# Editing a minibinder around a phenylalanine on a LOTUS domain protein

A phenylalanine sits on a loop of our target, right beside an arginine, offering a binder an oily ring and a positive charge in one small patch. The target is an OST-HTH/LOTUS domain-containing protein from Bacteroidota, possibly just one domain of it, and the binder is a 64-residue minibinder.

Target sequence: KKSSKANYDKITSKDIQLISQTIEDLADDDGWAFLGDVGSLLQKKQPNFDSRNYGFAKLTPLISSIDTFEIDKRESGNGRFKLVYVRIQEKKTKKHSRRKRTV

Starting binder: PEEEEALDAGLPPAERRERRLLRGIARQYGMFKYDPRTWRRLRAAPSVEEMEDILERWIRANPQ

Here is the predicted structure of the unmutated complex.
């Protein structure tokens, strides 16, 4: 990766909606979804979705770049592997909706 | 999906969960995309220990 800018697609609100829906489909009671499953379901929903289109080799850094989502890295039981979980961040709830500020 | 469940047929519940988890980890690193041959080996491994060894070796050889 030579250029750190803009030879790649930009992440759109449509992309964020797709990822959000995928997470919701897989989330546990606490809202966390295992990223391995999220990646698999994303590909089923939109086969041409690939983190590399946006300049990321892997899905984890792509999702980390989006403020909508929260990452939790957990260790496997024996500590050999990192498990990546993702959730829609609570601070973006409609309860806080002051987005339509006129004046 | 059904094929992966069939791979685990007859195994104790704890082992089935562990194998499913390890396949998920491989997916989060993109093994199926970047190395389909190793992905197949991982899925066919006869034990959790072998799955872990395959995955750990692959991650070390394919830095993030």
């Amino acid at each position: 990766k030579k250029s750190s800018k803009a030879n790649y697609d930009k992440i759109t609100s449509k992309d964020i909606q797709l990822i959000s829906q995928t997470i919701e489909d897989l989330a546990d009671d606490d809202g966390w979804a295992f990223l391995g499953d999220v990646g698999s379901l994303l590909q089923k929903k939109q086969p041409n979705f690939d983190s590399r289109n946006y300049g990321f080799a892997k899905l984890t850094p792509l999702i980390s770049s989006i403020d909508t989502f929260e990452i939790d890295k957990r260790e496997s039981g024996n500590g050999r592997f990192k498990l990546v979980y993702v959730r829609i961040q609570e601070k973006k709830t409609k309860k806080h909706s002051r987005r339509k500020r006129t004046v | 999906p059904e094929e992966e469940e069939a791979l685990d047929a007859g195994l104790p519940p704890a082992e089935r969960r562990e194998r499913r988890l390890l396949r998920g980890i491989a997916r989060q690193y993109g093994m199926f995309k970047y190395d389909p041959r190793t992905w197949r080996r991982l899925r066919a491994a006869p034990s959790v220990e072998e799955m872990e060894d395959i995955l750990e070796r692959w991650i070390r050889a394919n830095p993030q």

That phenylalanine is the target's F81. The binder surrounds it with L22 and I25 from helix 1 and L55 and I59 from helix 3, while its E52, D53 and E56 pair with the target's R80. Each step edits the working design, the best so far, and every edited position belongs to the binder. All structures and binding effects here are computed, not measured, and may be mistaken.

## Step 1: Q28N, Y29L, I59V

Predicted affinity falls sharply with Q28N, Y29L and I59V, and the variant has no reliable placement on the target. Q28 normally hydrogen-bonds to the backbone of the target's K82 and V84, I59 rests on F81, and Y29 only grazes the target. Asparagine and valine are each a carbon shorter than what they replace, so lost reach is a plausible cause.

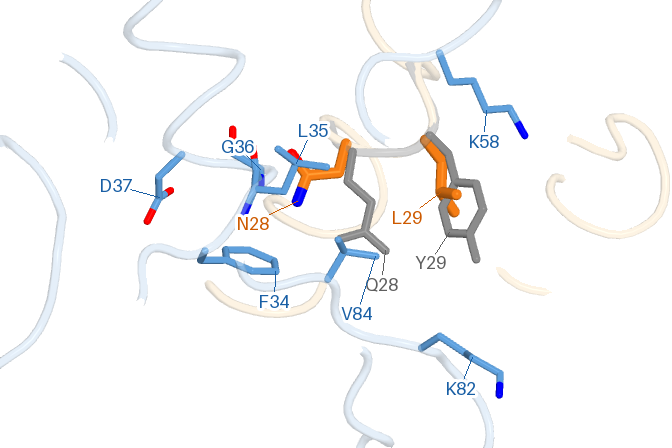
Q28N and Y29L laid onto the earlier pose near the target's K58, K82 and V84, with old side chains gray, new ones orange and target residues blue. Only one of the repeated predictions is pictured each time, with dashes for its possible hydrogen bonds; a bond that most other predictions lack is treated as absent in the text.

## Step 2: P1E, G30E, P36R

The trio P1E, G30E and P36R outperforms the starting design in silico. None of the old residues holds a steady contact. Of the new ones, only E30, in the loop after helix 1, reaches the target, brushing S51, A57, K58 and L59. Binder K33 meanwhile stops leaning on the target's R52, a like charge. These small changes don't clearly explain the gain, but all three edits enter the working design.

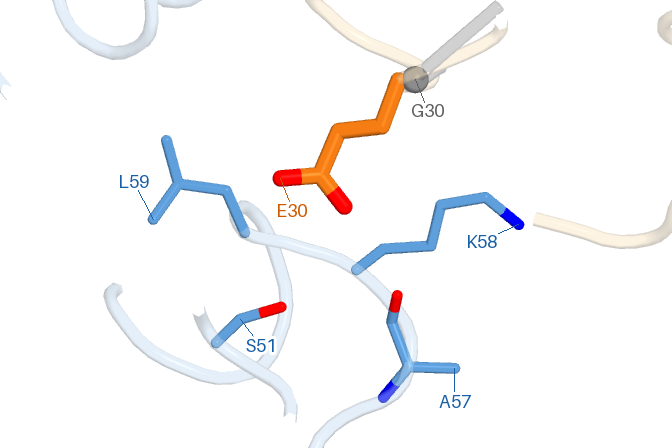
G30E beside the target's S51, A57, K58 and L59.

## Step 3: Y29I, Y34L, E49L, L55F

With Y29I, Y34L, E49L and L55F, predicted affinity falls steeply and no dependable pose emerges. Leucine cannot make the side-chain hydrogen bond that loop residue Y34 offers the target's A57 backbone, and phenylalanine at 55 may crowd F81. Y29 and E49 have little or no contact to lose, though their edits cannot be cleared.

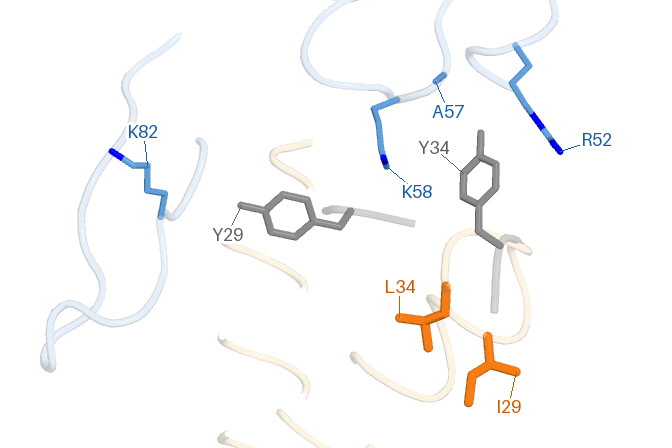
Y34L and Y29I laid onto the earlier pose near the target's R52, A57, K58 and K82.

## Step 4: L22V, L55S

L22V with L55S underperforms badly in silico, leaving the binding position uncertain. Both leucines press on the target's F81, from different helices. Valine is shorter and serine is small and polar, so the pair probably strips hydrophobic cover from the ring.

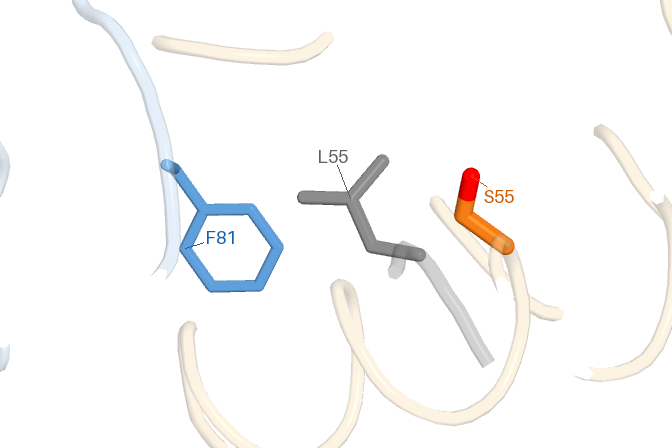
L55S laid onto the earlier pose next to the target's F81.

## Step 5: E52Q, L55V, P63Y

Combining E52Q, L55V and P63Y brings a large fall in predicted affinity, with no trustworthy pose. E52 hydrogen-bonds to the target's N78, forms a salt bridge with R80 and touches F81. Glutamine keeps its shape but lacks its charge, while valine shortens the side chain at 55. Either could matter; P63, in the tail, has no steady contact.

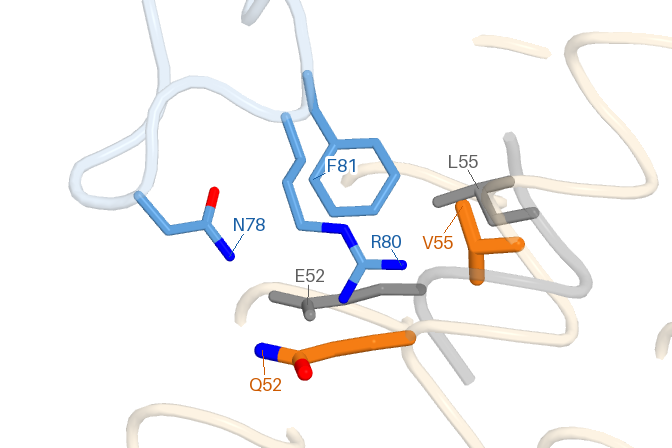
E52Q and L55V with the target's N78, R80 and F81.

## Step 6: E30R, Y34L, D53G

The variant carrying E30R, Y34L and D53G underperforms by a wide margin in silico and cannot be placed with confidence. It puts a positive charge near the target's K58, removes the tyrosine that bonds to A57, and deletes an acid paired with R80. Glycine may also loosen helix 3.

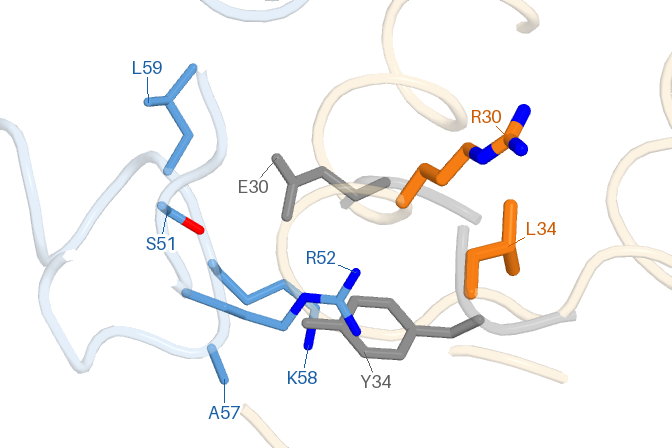
Y34L and E30R laid onto the earlier pose near the target's R52, A57, K58 and L59.

## Step 7: Y29N, N62S

Predicted affinity rises with Y29N and N62S. At the end of helix 1, Y29 skims the target's K58 and K82, whereas N29 skims only K58. Position 62 has no steady contact either way. A small polar residue may suit this lysine-rich spot, but the contacts offer no clear reason. Both edits are carried forward.

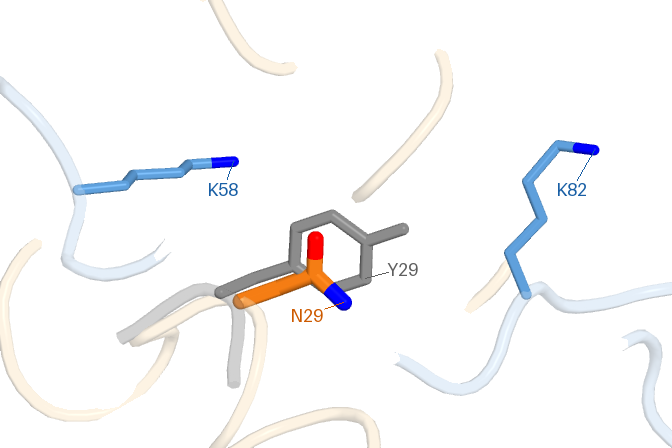
Y29N near the target's K58 and K82.

## Step 8: F32Y, A61E, S62N, Q64D

Together, F32Y, A61E, S62N and Q64D strongly outperform the working design in silico. Y32 lies against the target's Q43, where F32 had no steady contact. The restored N62 makes a backbone hydrogen bond to K58. D64 turns a glancing tail contact into a salt bridge with K58 and packing on P61, while E61 stays clear of the target.

Elsewhere, binder E1 pairs with the target's K44, R27 pairs with D37, and Q28 meets F34. Binder Y34 gives up A57 and now bonds to D50, while N29 bonds to K58 and E30 to the L59 backbone. Better charge matching probably helps, though no edit can claim the gain alone. All four are kept.

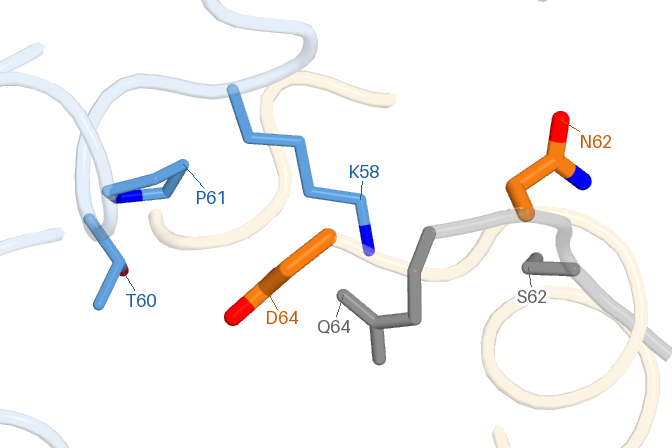
Q64D and S62N beside the target's K58, T60 and P61.

## Step 9: E30K, E52D, L55M

E30K, E52D and L55M send predicted affinity far down, and no convincing pose remains. Lysine cannot accept a hydrogen bond from the target's L59 backbone as glutamate can. Aspartate keeps the charge at 52 but may fall short of N78 and R80, and methionine changes the shape presented to F81.

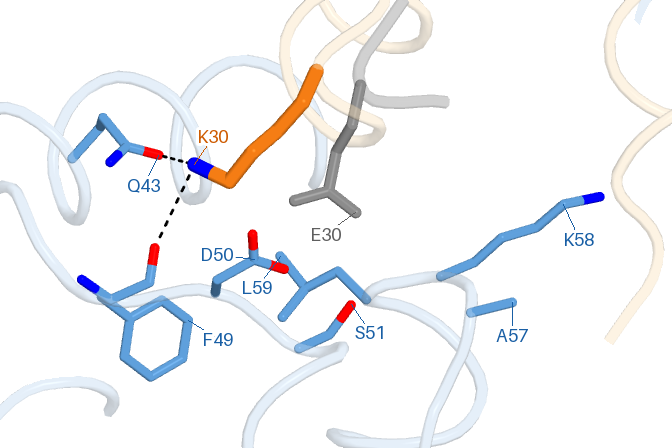
E30K among the target's D50, S51, A57, K58 and L59.

## Step 10: D53L, E56Q

The pair D53L and E56Q underperforms in silico. Both helix 3 positions lose their salt bridges to the target's R80: L53 has no steady contact, and Q56 keeps only its packing on F81. Binder K33 also slips off Q43. Since the packing at 56 survives, the lost charge is the likeliest explanation.

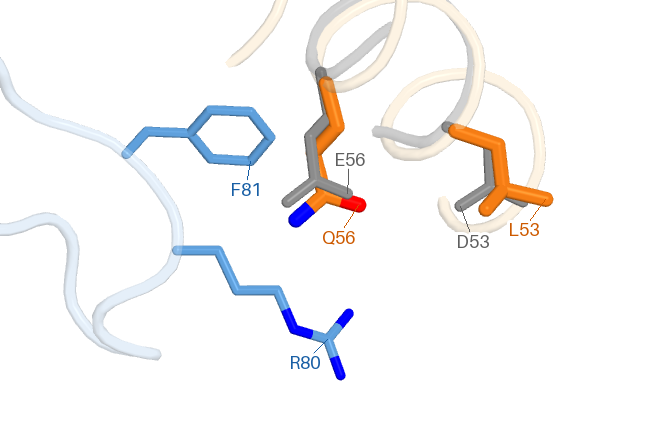
E56Q and D53L facing the target's R80 and F81.

## Step 11: E30L, N62E

Predicted affinity falls a long way after E30L and N62E. Leucine has no polar tip to bond with the target's L59 backbone and merely brushes that pocket. E62 loses the backbone bond to K58, despite a charge that might seem to suit lysine. Binder Y34 returns to A57 and E1 leaves K44, suggesting a wider shift.

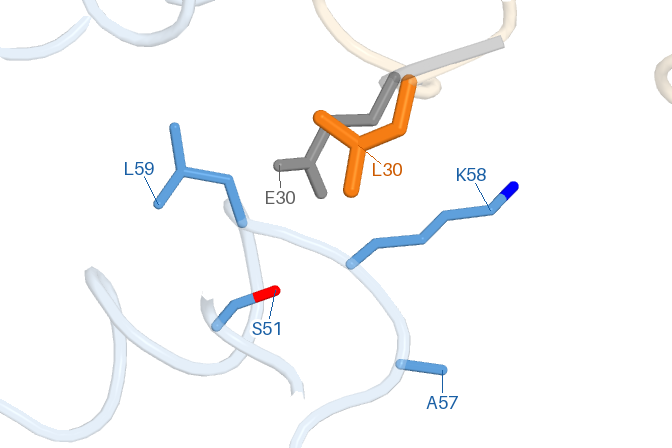
E30L near the target's S51, A57, K58 and L59.

## Step 12: N29Y, E30D

Making N29Y and E30D produces another large drop in predicted affinity. The returning tyrosine loses N29's hydrogen bond and packing with the target's K58. D30 still bonds to the L59 backbone but no longer packs there, so that bond alone seems insufficient. Binder R27 also lets go of D37 and S40, E1 loses K44, and K33 sits close to the like-charged R52.

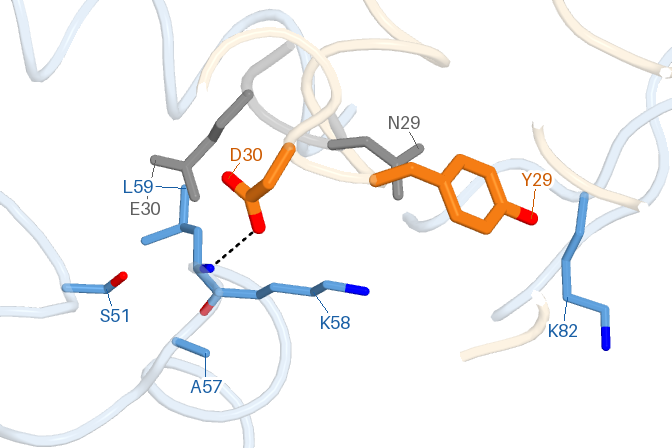
E30D and N29Y with the target's A57, K58, L59 and K82.

## Step 13: L21V, Y34D, W58Q, P63W

In silico, L21V, Y34D, W58Q and P63W underperform heavily. Some contacts look promising: D34 forms a salt bridge with the target's R52, V21 touches F34 as well as L83, and W63 rests on K58. But Y34's packing and its bond to D50 vanish, as do binder R27's polar links to D37 and S40. Those losses may outweigh the additions. W58 hardly touches the target, though replacing it could disturb the binder's own fold.

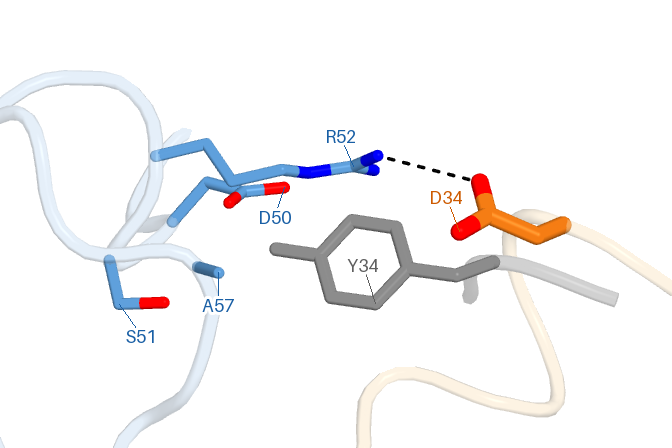
Y34D beside the target's D50, S51, R52 and A57.

## Step 14: Y32G, K33P, Y34R, P63G

Predicted affinity falls drastically with Y32G, K33P, Y34R and P63G. In the working design, binder residues 32 to 34 cover the target's Q43, D50 and R52, with K33 and Y34 both bonding to D50. None of the four new residues holds a steady contact. Glycine and proline probably reshape the loop, and arginine may be repelled by R52.

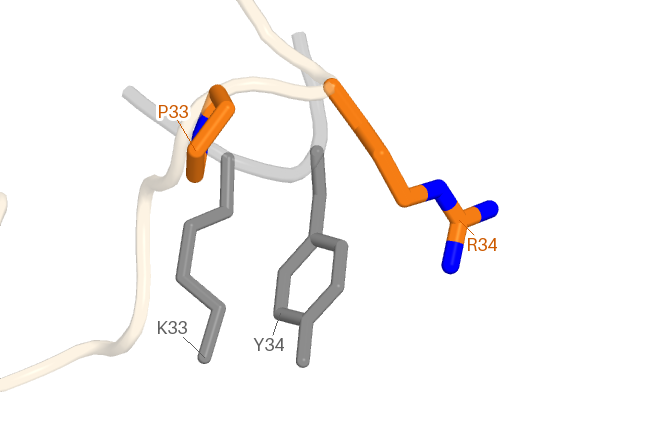
Y34R and K33P, with the old binder laid onto the new pose and no target residue near enough to draw.

## Step 15: I25L, Y32M

I25L plus Y32M underperforms the working design in silico. L25 keeps the packing on the target's F81 and L83 and adds F34, but M32 loses Q43. The binder's E1 and R27 salt bridges also disappear. A flat, polar-tipped ring may suit Q43 better than methionine does, although the new shape at 25 could contribute.

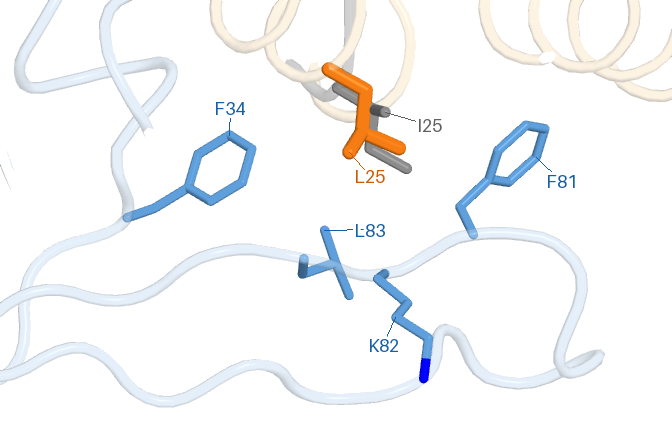
I25L against the target's F34, F81, K82 and L83.

## Step 16: R27G, E30R, Y34F, L55V

With R27G, E30R, Y34F and L55V, predicted affinity plunges and the pose becomes unreliable. Glycine removes the side chain that engages the target's G36, D37 and S40. Arginine reverses the charge beside L59, phenylalanine lacks the hydroxyl for D50, and valine offers F81 less reach. Their separate effects can't be untangled.

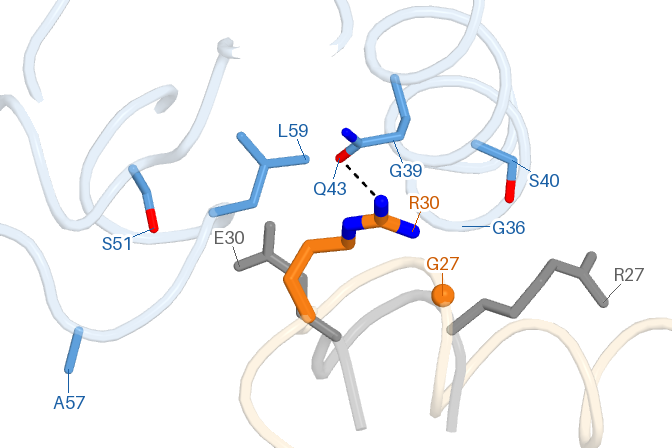
E30R and R27G near the target's G36, S40, Q43, A57 and L59.

## What this target wants

The best design is the one from step 8, with a confidently modelled interface and much higher predicted affinity than the start. It carries P1E, Y29N, G30E, F32Y, P36R, A61E and Q64D, with position 62 back at asparagine.

Final binder: EEEEEALDAGLPPAERRERRLLRGIARQNEMYKYDRRTWRRLRAAPSVEEMEDILERWIRENPD

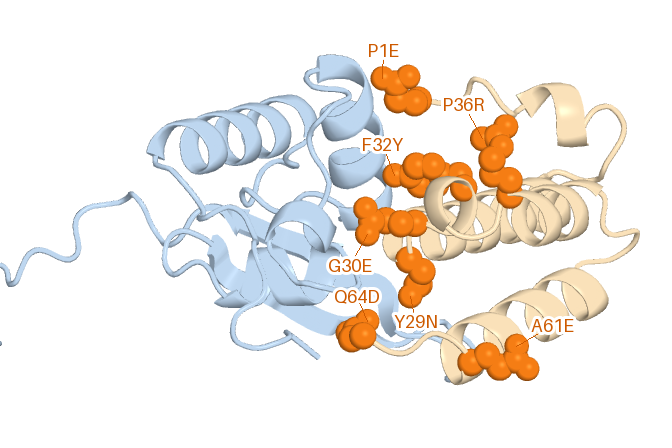
The final complex, with the target pale blue, the binder pale orange and side chains that differ from the start as orange spheres.

Because edits always came in groups, the preferences at single positions are inferences. The predictions favor a hydrophobic cradle for the target's F81 and L83, built from binder L21, L22, I25, L55 and I59, with acids at 52, 53 and 56 facing R80. Every variant that replaces L55 loses its reliable pose.

Beyond the cradle, they favor polar side chains of the right reach: R27 for the target's D37 and S40, Q28 for the K82 and V84 backbone, N29 for K58 and E30 for L59. The loop does best with Y32, K33 and Y34 spanning Q43, D50 and R52. At the binder's ends, E1 meets K44, while N62 and D64 engage K58.

The changes to avoid, by these predictions, are shrinking the cradle, neutralizing the acids around R80, making position 30 positive or oily, and replacing the loop tyrosines, even when the swap offers a new salt bridge.